# Fitting a nanobody to a septum formation initiator family protein

This site mixes oily side chains with charged ones: prolines, phenylalanines and leucines share a loop-rich surface with arginines and lysines. A binder must cover the nonpolar patches, find partners for any polar groups it buries, and accommodate the charges nearby.

The target is a Corynebacterium protein of the septum formation initiator family, possibly just one domain of it: MTVTDKDLATVGQQLGRTPRGVLEVSYYTPDGQPAVIKTTPKLEDGTPFPTLYYLTDPRLTAEASRLEVAHVMKWMEARLADDADLARDYRAAHEHYLAERNKIADLGTDFSGGGMPDRVKCLHVLIAYALAEGSQHFRLGTEAVALAAEHAQLRGSAIPADWPSVADLGIDMDQFDFSNT

The starting binder is a 126-residue nanobody: QVQLVESGGGLVQAGDSLRLSCAASGRTSSDDSVGWFRQALGKEREFVAVILGGDDEIYYTDSVKGRFTISRDNAKNTVYLQMNSLKPEDTAVYYCARTRGSYDGYGFFPEDYAYWGQGTQVTVSS

Predicted complex (target, then binder):
Amino acid sequence: MTVTDKDLATVGQQLGRTPRGVLEVSYYTPDGQPAVIKTTPKLEDGTPFPTLYYLTDPRLTAEASRLEVAHVMKWMEARLADDADLARDYRAAHEHYLAERNKIADLGTDFSGGGMPDRVKCLHVLIAYALAEGSQHFRLGTEAVALAAEHAQLRGSAIPADWPSVADLGIDMDQFDFSNT
Amino acid sequence: QVQLVESGGGLVQAGDSLRLSCAASGRTSSDDSVGWFRQALGKEREFVAVILGGDDEIYYTDSVKGRFTISRDNAKNTVYLQMNSLKPEDTAVYYCARTRGSYDGYGFFPEDYAYWGQGTQVTVSS
């Protein structure tokens, strides 16, 4: 393992349990916290760990849940049905995720995570993946991080200061109702 | 405030099938992870099958792939484990488990689960 004992201890506090299968921290926040871990797809005893990038920063996990309650996933899914370029981007993200996971271990499944390639089922997965690999690809993940940055005011703390804004992405925040989050 | 009750366990011969059921009462969400674990005598409780909350993907431990099928019926608030081609090595107490929400943990370890059934014994004779 190339992960430091300090990082493992912090991740354990963030999760409220002993972390398992951690290969590395794939993303540290601007304020210095580990926030995305890369995990082995299969433990020594054969237990699968299909979530390659796991979100650990509580500010981000709580916000991912709030975005889900605000129906962001349904909004994203509706756009997949109507926008062939977005659907192609999401399928490419799915295939890349599988390829990266398969480099480490093969789980024998075509499922990647987060509902990819056809559904949007878990923003935690999408946010972790986008933060680990950057904003150059994976439009829906980039949007999820931008939404979190805007709604929870996380730019420069949990999210990179230079991450695309919702305005850059053409997203109108007024369409979402956060009153129940 | 969620109670889980397993049923369907018993004594069978190698090659037989059994279907376990796990009925839930109390407040549940379709976003919960739901799973089956088992504990053989003298061993730790181990993951068998899970439907992950959030993305609804299904995973099995390697030793049961192709033989066991997890499913759920949200209208009945019930989770099933269909166990085919049973082997003596499958002998264990089987527990169903449920998380409190879609991101309560990885879904593959006992500590990820908030709610547990009492267990049902499955014994497979050779």

Residues are numbered sequentially along each chain, not by an antibody scheme. Every structure here, and every gain, loss or tie, is a computed estimate rather than a measurement. Each trial makes one swap in the reference, the best design so far.

## 1. Tyr59→Asp

Q: The binder's Tyr59, in CDR2, rests against target Pro50. What happens with aspartate there?

A: The swap is predicted to impair binding severely. The model cannot place this variant reliably, so its contacts are unknown. Plausibly, a short, charged side chain is a poor cover for a proline.

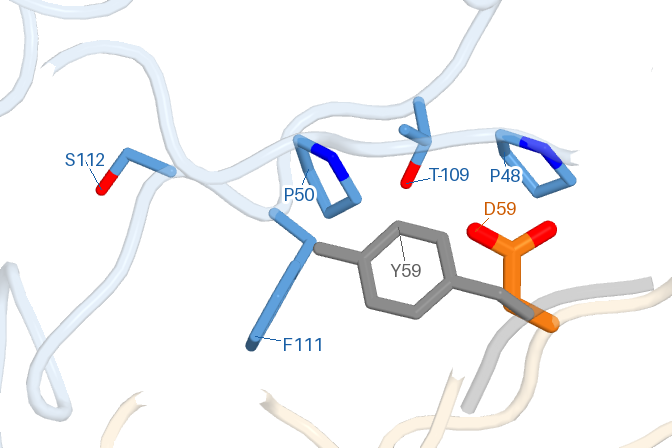
Tyr59→Asp near target Pro48, Pro50 and Phe111, with the old side chain gray, the new one orange and target residues blue. Each close-up shows one of several predicted models, with close polar atoms joined by dashes; the text counts only contacts that most of the models share.

## 2. Phe109→Arg

Q: In CDR3, binder Phe109 touches target Arg20, Leu43, Thr47 and Phe49. How does arginine fare?

A: The calculation strongly disfavors it. Arg109 keeps only the Arg20 contact and brings positive charge close to target Arg17 and Arg20. Repulsion probably compounds the lost packing.

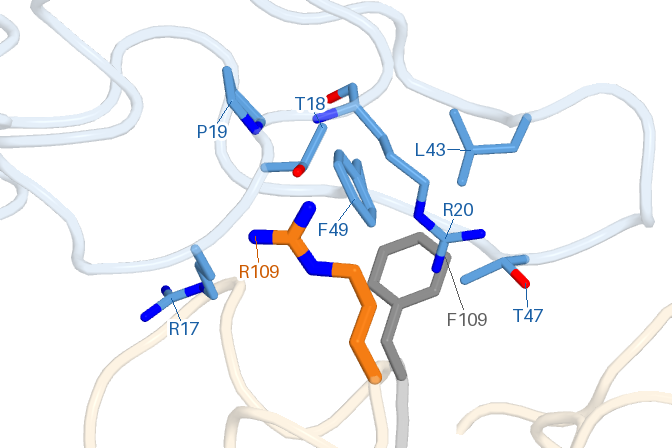
Phe109→Arg with target Arg17, Arg20, Leu43 and Phe49.

## 3. Phe108→Val

Q: Binder Phe108, also in CDR3, lies along the target loop from Thr47 to Pro50. What does valine do?

A: Predicted binding is essentially unchanged, and the reference stays. Val108 loses Pro50 but keeps Thr47, Pro48 and Phe49. Binder Tyr59 also reaches target Thr109, and binder Tyr106 reaches target Thr39, which may offset the loss.

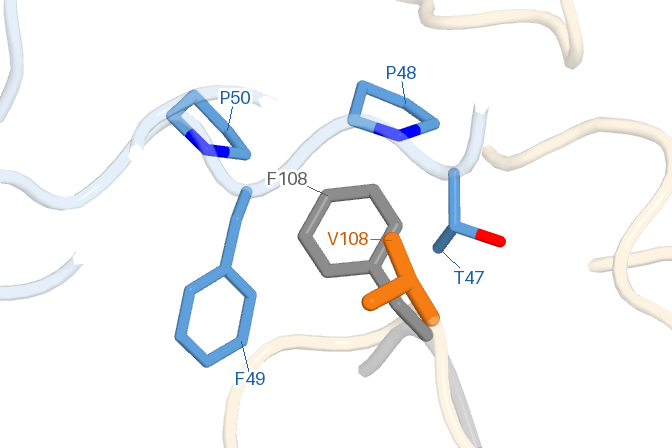
Phe108→Val with target Thr47, Pro48, Phe49 and Pro50.

## 4. Phe108→Asp

Q: What if aspartate replaces Phe108 along that same Thr47 to Pro50 loop?

A: This is heavily disfavored by the calculation. The binder shifts, and Asp108 touches target Phe49 and Pro50 while hydrogen bonding to Thr51. Binder Tyr106 leaves target Phe49 and Tyr54 for Phe111 and Gly113. The new hydrogen bonds apparently cannot repay putting a charge on a largely nonpolar surface.

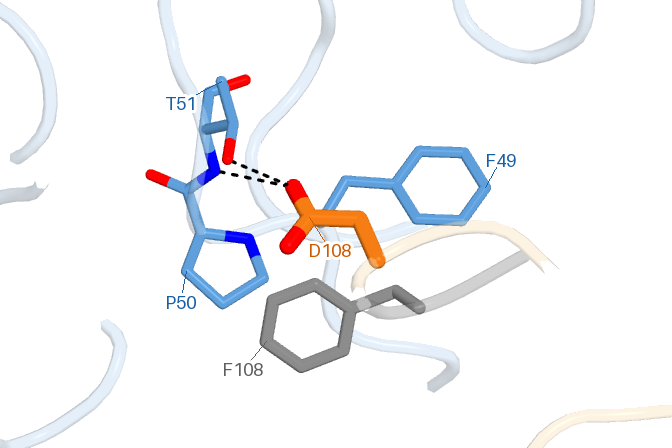
Phe108→Asp with target Phe49, Pro50 and Thr51, the old binder superimposed on the new pose.

## 5. Phe108→Leu

Q: How does leucine compare with Phe108, which spans target Thr47 to Pro50?

A: Leucine is predicted to impair binding. It reaches only Pro48. Since the smaller valine holds more of the loop, shape seems to matter as well as oiliness.

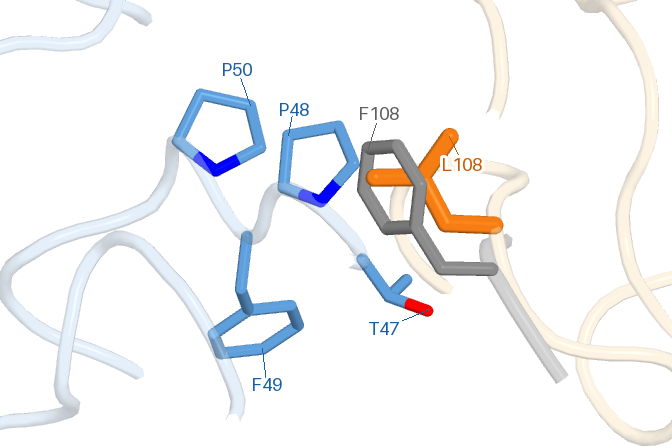
Phe108→Leu beside the target's Thr47 to Pro50 loop.

## 6. Phe109→Tyr

Q: Phe109 sits among target Arg20, Leu43, Thr47 and Phe49. What does adding a hydroxyl do?

A: The calculation disfavors it. Tyr109 retains the first three partners but loses Phe49. The hydroxyl may force the ring into a less snug position.

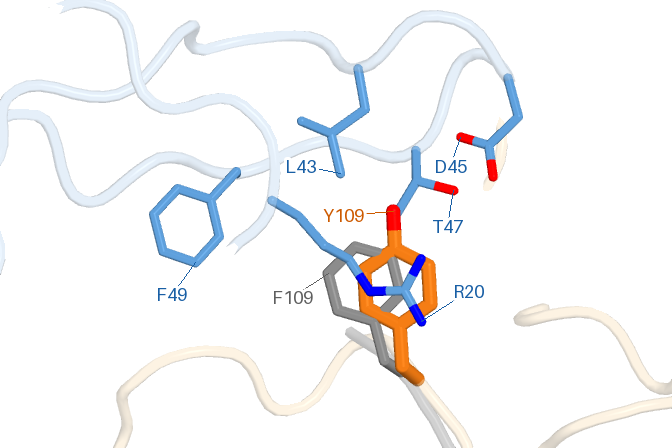
Phe109→Tyr with target Arg20, Leu43, Thr47 and Phe49.

## 7. Phe109→His

Q: And if histidine takes over from Phe109, facing those same target residues?

A: Histidine is predicted to impair binding. It touches only Arg20, and a new salt bridge from binder Asp112 to target Arg20 does not rescue it. This smaller, more polar ring probably leaves Leu43 and Phe49 poorly covered.

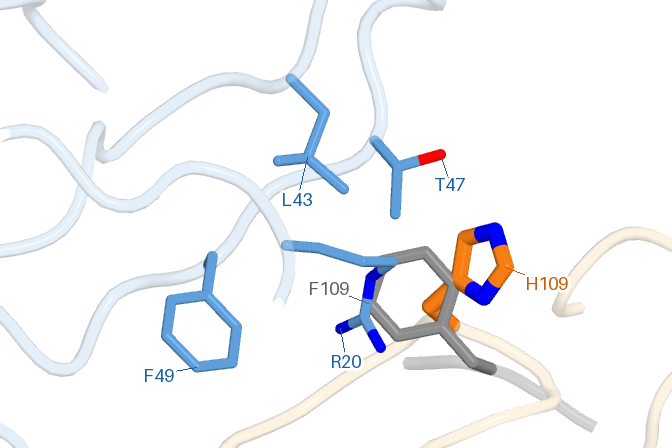
Phe109→His with target Arg20, Leu43, Thr47 and Phe49.

## 8. Tyr106→Leu

Q: Binder Tyr106, in CDR3, leans on target Phe49 and Tyr54. What follows from a swap to leucine?

A: The swap is predicted to improve binding, and this design becomes the reference. Leu106 only grazes Tyr54, but its neighbors gain hydrogen bonds: binder Asp104 to the backbone of target Gly114, and the binder's Gly105 backbone to target Thr51. Binder Phe109 loses target Thr47, and binder Asp112 loses its salt bridge to target Arg17. Removing the ring may let CDR3 settle more comfortably.

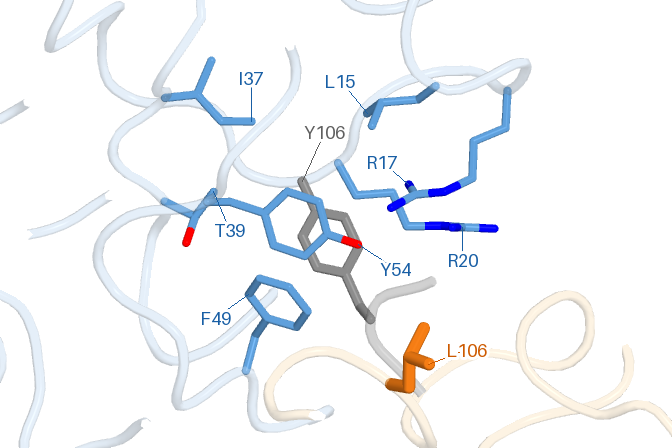
Tyr106→Leu with target Arg17, Thr39, Phe49 and Tyr54.

## 9. Phe108→Leu

Q: With Leu106 in place, Phe108 covers target Pro48, Phe49 and Pro50. How does leucine do in this setting?

A: It is predicted to impair binding sharply. Again it reaches only Pro48. Although some CDR3 contacts return, the binder's framework loses the hydrogen bond from its Thr61 to target Gly46 and the salt bridge from its Asp62 to target Lys42. A poor fit here seems to spread beyond the loop.

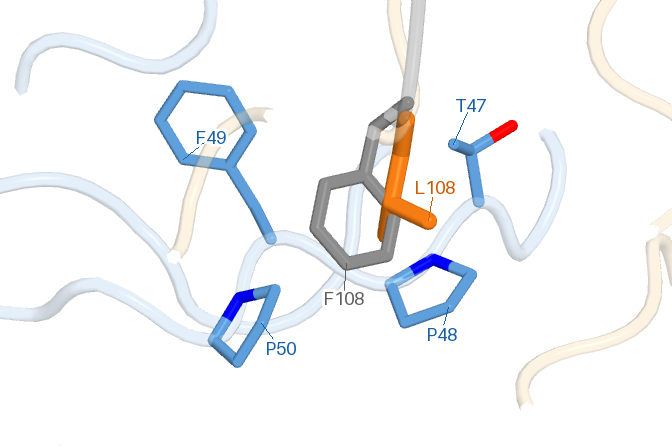
Phe108→Leu with target Pro48, Phe49 and Pro50.

## 10. Gly105→Pro

Q: The backbone of binder Gly105, in CDR3, hydrogen bonds to target Thr51. What does proline do here?

A: Proline is disfavored by the calculation. It touches target Phe49, Thr51 and Tyr54, but the hydrogen bond is gone. Proline has no backbone NH and stiffens the chain, and either feature could outweigh the added packing.

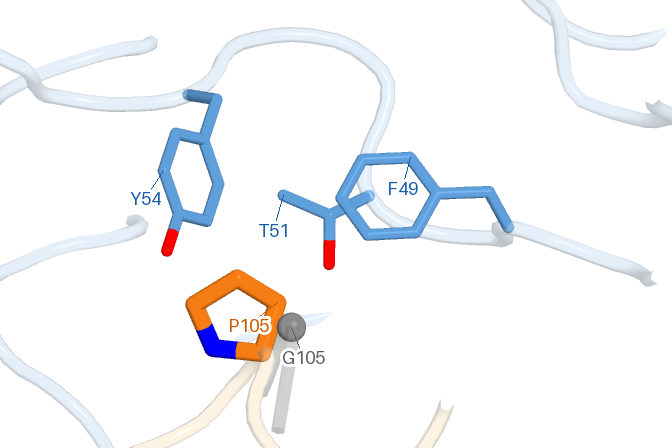
Gly105→Pro with target Phe49, Thr51 and Tyr54.

## 11. Glu57→Ile

Q: In CDR2, binder Glu57 hydrogen bonds to target Thr109 and lies against Phe111. How does isoleucine compare?

A: The swap is predicted to impair binding. Ile57 keeps Phe111 but cannot make the hydrogen bond, so it apparently gives up a polar partner for no new contact.

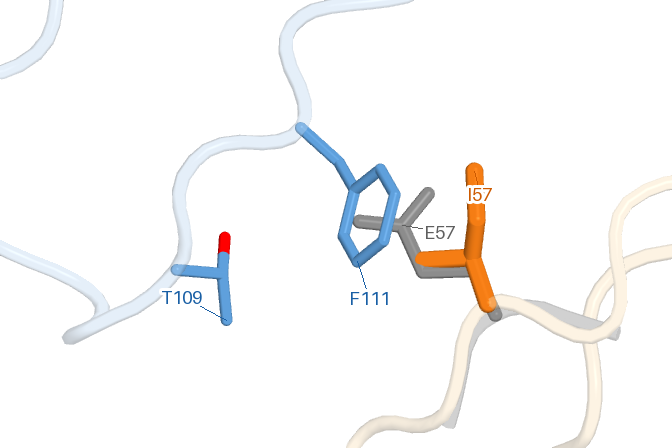
Glu57→Ile with target Thr109 and Phe111.

## 12. Tyr59→Phe

Q: Binder Tyr59 now touches target Pro48, Pro50 and Thr109. What does removing its hydroxyl do?

A: The calculation favors it, making this the new reference. Phe59 keeps both prolines and trades Thr109 for target Phe111, which binder Leu52 also reaches. Binder Lys65 no longer sits near the like charge of target Lys42. Together with the aspartate result, this suggests a patch that prefers a nonpolar ring.

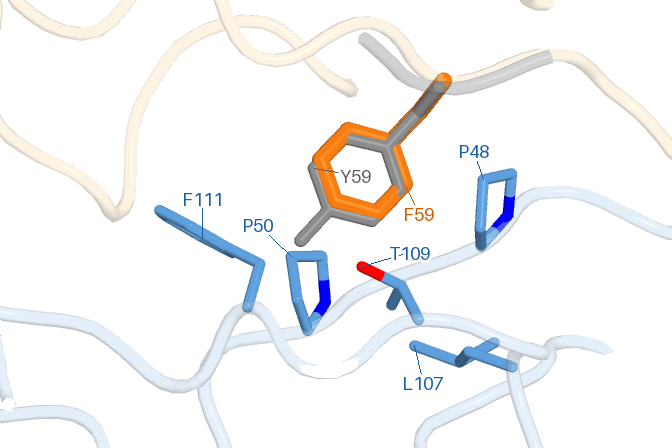
Tyr59→Phe with target Pro48, Pro50, Thr109 and Phe111.

## 13. Phe109→Val

Q: Binder Phe109 currently contacts target Arg20, Leu43 and Phe49. What happens with valine?

A: Valine is predicted to impair binding. Only the Arg20 contact survives, and binder Asp104 loses target Val125. Though nonpolar, valine is probably too short to reach Leu43 and Phe49.

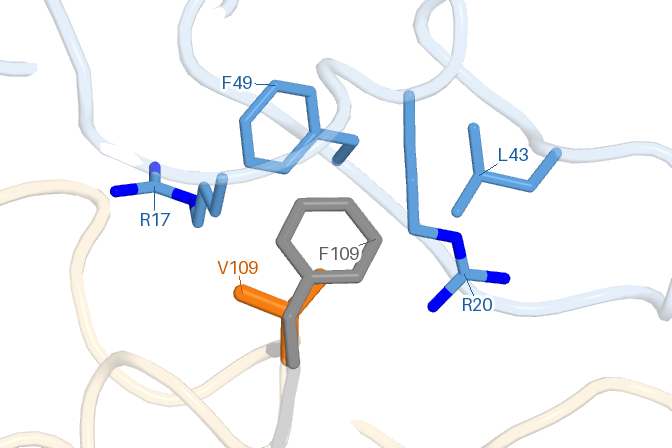
Phe109→Val with target Arg20, Leu43 and Phe49.

## 14. Phe108→Gln

Q: How does glutamine fare in place of Phe108, which rests on target Pro48, Phe49 and Pro50?

A: It is strongly disfavored by the calculation. Gln108 touches Thr47 and Pro48 but leaves Phe49 and Pro50, and binder Tyr103 loses target His124. Binder Glu57 regains a hydrogen bond to target Thr109, but that is not enough. Even an uncharged polar group seems ill suited to this loop.

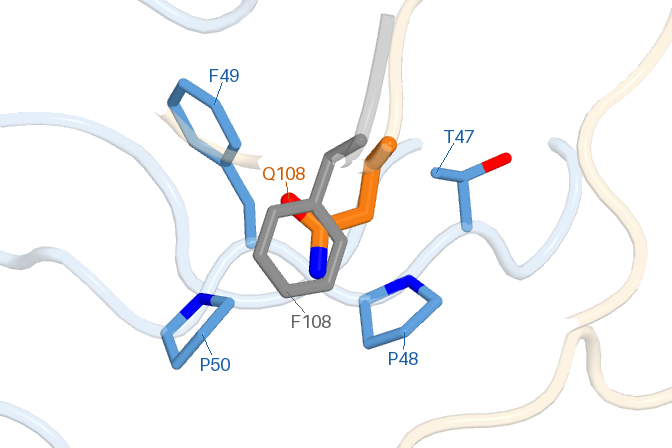
Phe108→Gln with target Thr47, Pro48, Phe49 and Pro50.

## 15. Leu52→Ser

Q: Binder Leu52, in CDR2, touches target Phe111. What does serine do there?

A: Serine is predicted to improve binding and is carried into the reference. It makes no lasting target contact itself, but binder Leu106 now meets Phe111. Binder Tyr103 gains a hydrogen bond to the backbone of target Leu55 and trades target Cys122 for Val125. The smaller side chain may make room for CDR3.

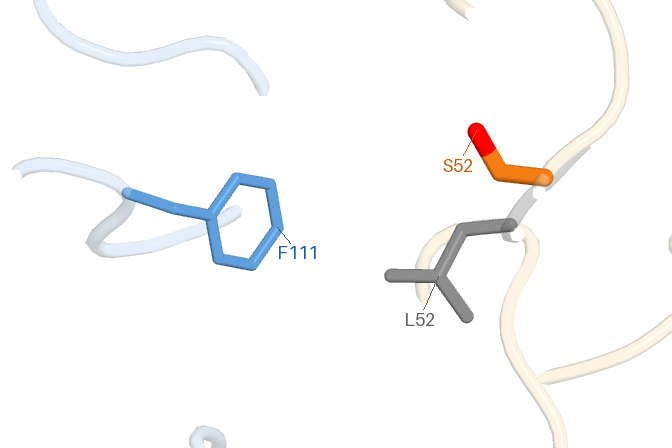
Leu52→Ser with target Phe111.

## 16. Asp55→Asn

Q: Binder Asp55, in CDR2, forms a salt bridge with target Lys121. What if asparagine removes the charge?

A: The calculation is indifferent, so the reference keeps Asp55. Asn55 loses the salt bridge and only brushes Lys121. The pair may contribute little, as is common for salt bridges exposed to water.

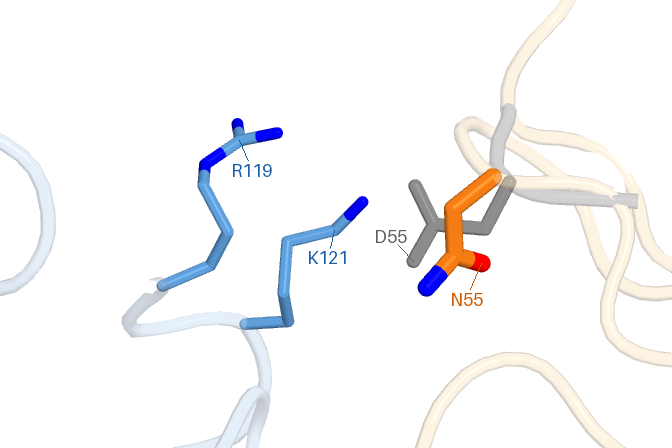
Asp55→Asn with target Arg119 and Lys121.

## 17. Phe109→Arg

Q: In the present reference, Phe109 still touches target Arg20, Leu43 and Phe49. How does arginine do now?

A: The swap is predicted to impair binding greatly. Arg109 touches Phe49 but loses Leu43 and Arg20, and sits near the positive charge of target Arg17. New hydrogen bonds form elsewhere, while binder Tyr103 loses its bond to target Leu55. Repulsion and poorer packing again seem responsible.

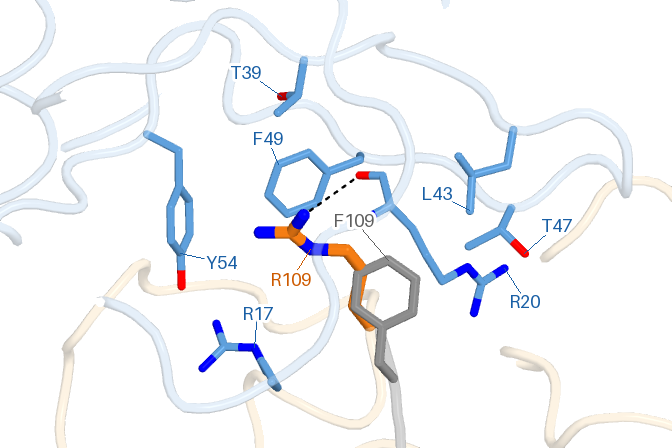
Phe109→Arg with target Arg17, Arg20, Leu43 and Phe49.

## What this target wants

The best design comes from trial 15 and carries Tyr106→Leu, Tyr59→Phe and Leu52→Ser. It is predicted to bind far better than the start, with a confidently modelled interface.

Its sequence is: QVQLVESGGGLVQAGDSLRLSCAASGRTSSDDSVGWFRQALGKEREFVAVISGGDDEIFYTDSVKGRFTISRDNAKNTVYLQMNSLKPEDTAVYYCARTRGSYDGLGFFPEDYAYWGQGTQVTVSS

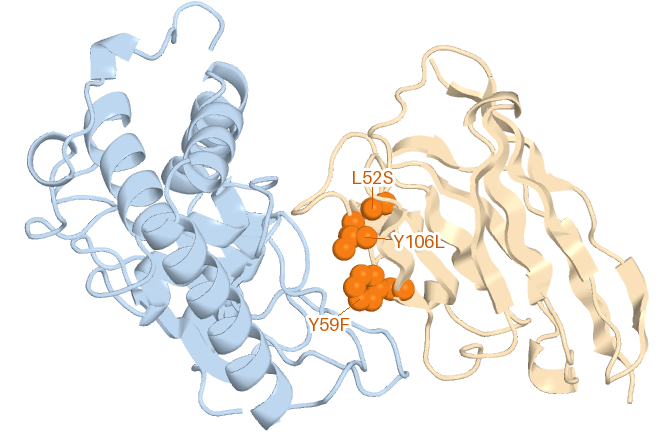
The final complex, target pale blue and binder pale orange, with the side chains changed from the start as orange spheres.

The predictions favor a nonpolar core around the target's Pro48, Phe49 and Pro50. Binder Phe59 covers both prolines and target Phe111. Binder Phe108 lies along the same loop, where only valine matches it, in an early reference. Binder Phe109 bridges target Leu43 and Phe49, which none of its tested replacements does.

Around that core, the predictions favor smaller side chains, serine at binder position 52 and leucine at 106, probably because they let neighbors settle. Gly105 and Glu57 are preferred to the replacements tried, while the charge on Asp55 appears dispensable. Binder Tyr103 and Asp104 hydrogen bond to the target's backbone, and binder Asp62 and Glu111 pair with target Lys42 and Arg20, though no swap tests these positions.

The calculations advise against aspartate at binder position 59, leucine or polar side chains at 108, proline at 105, and positive charge at 109, next to the target's arginines.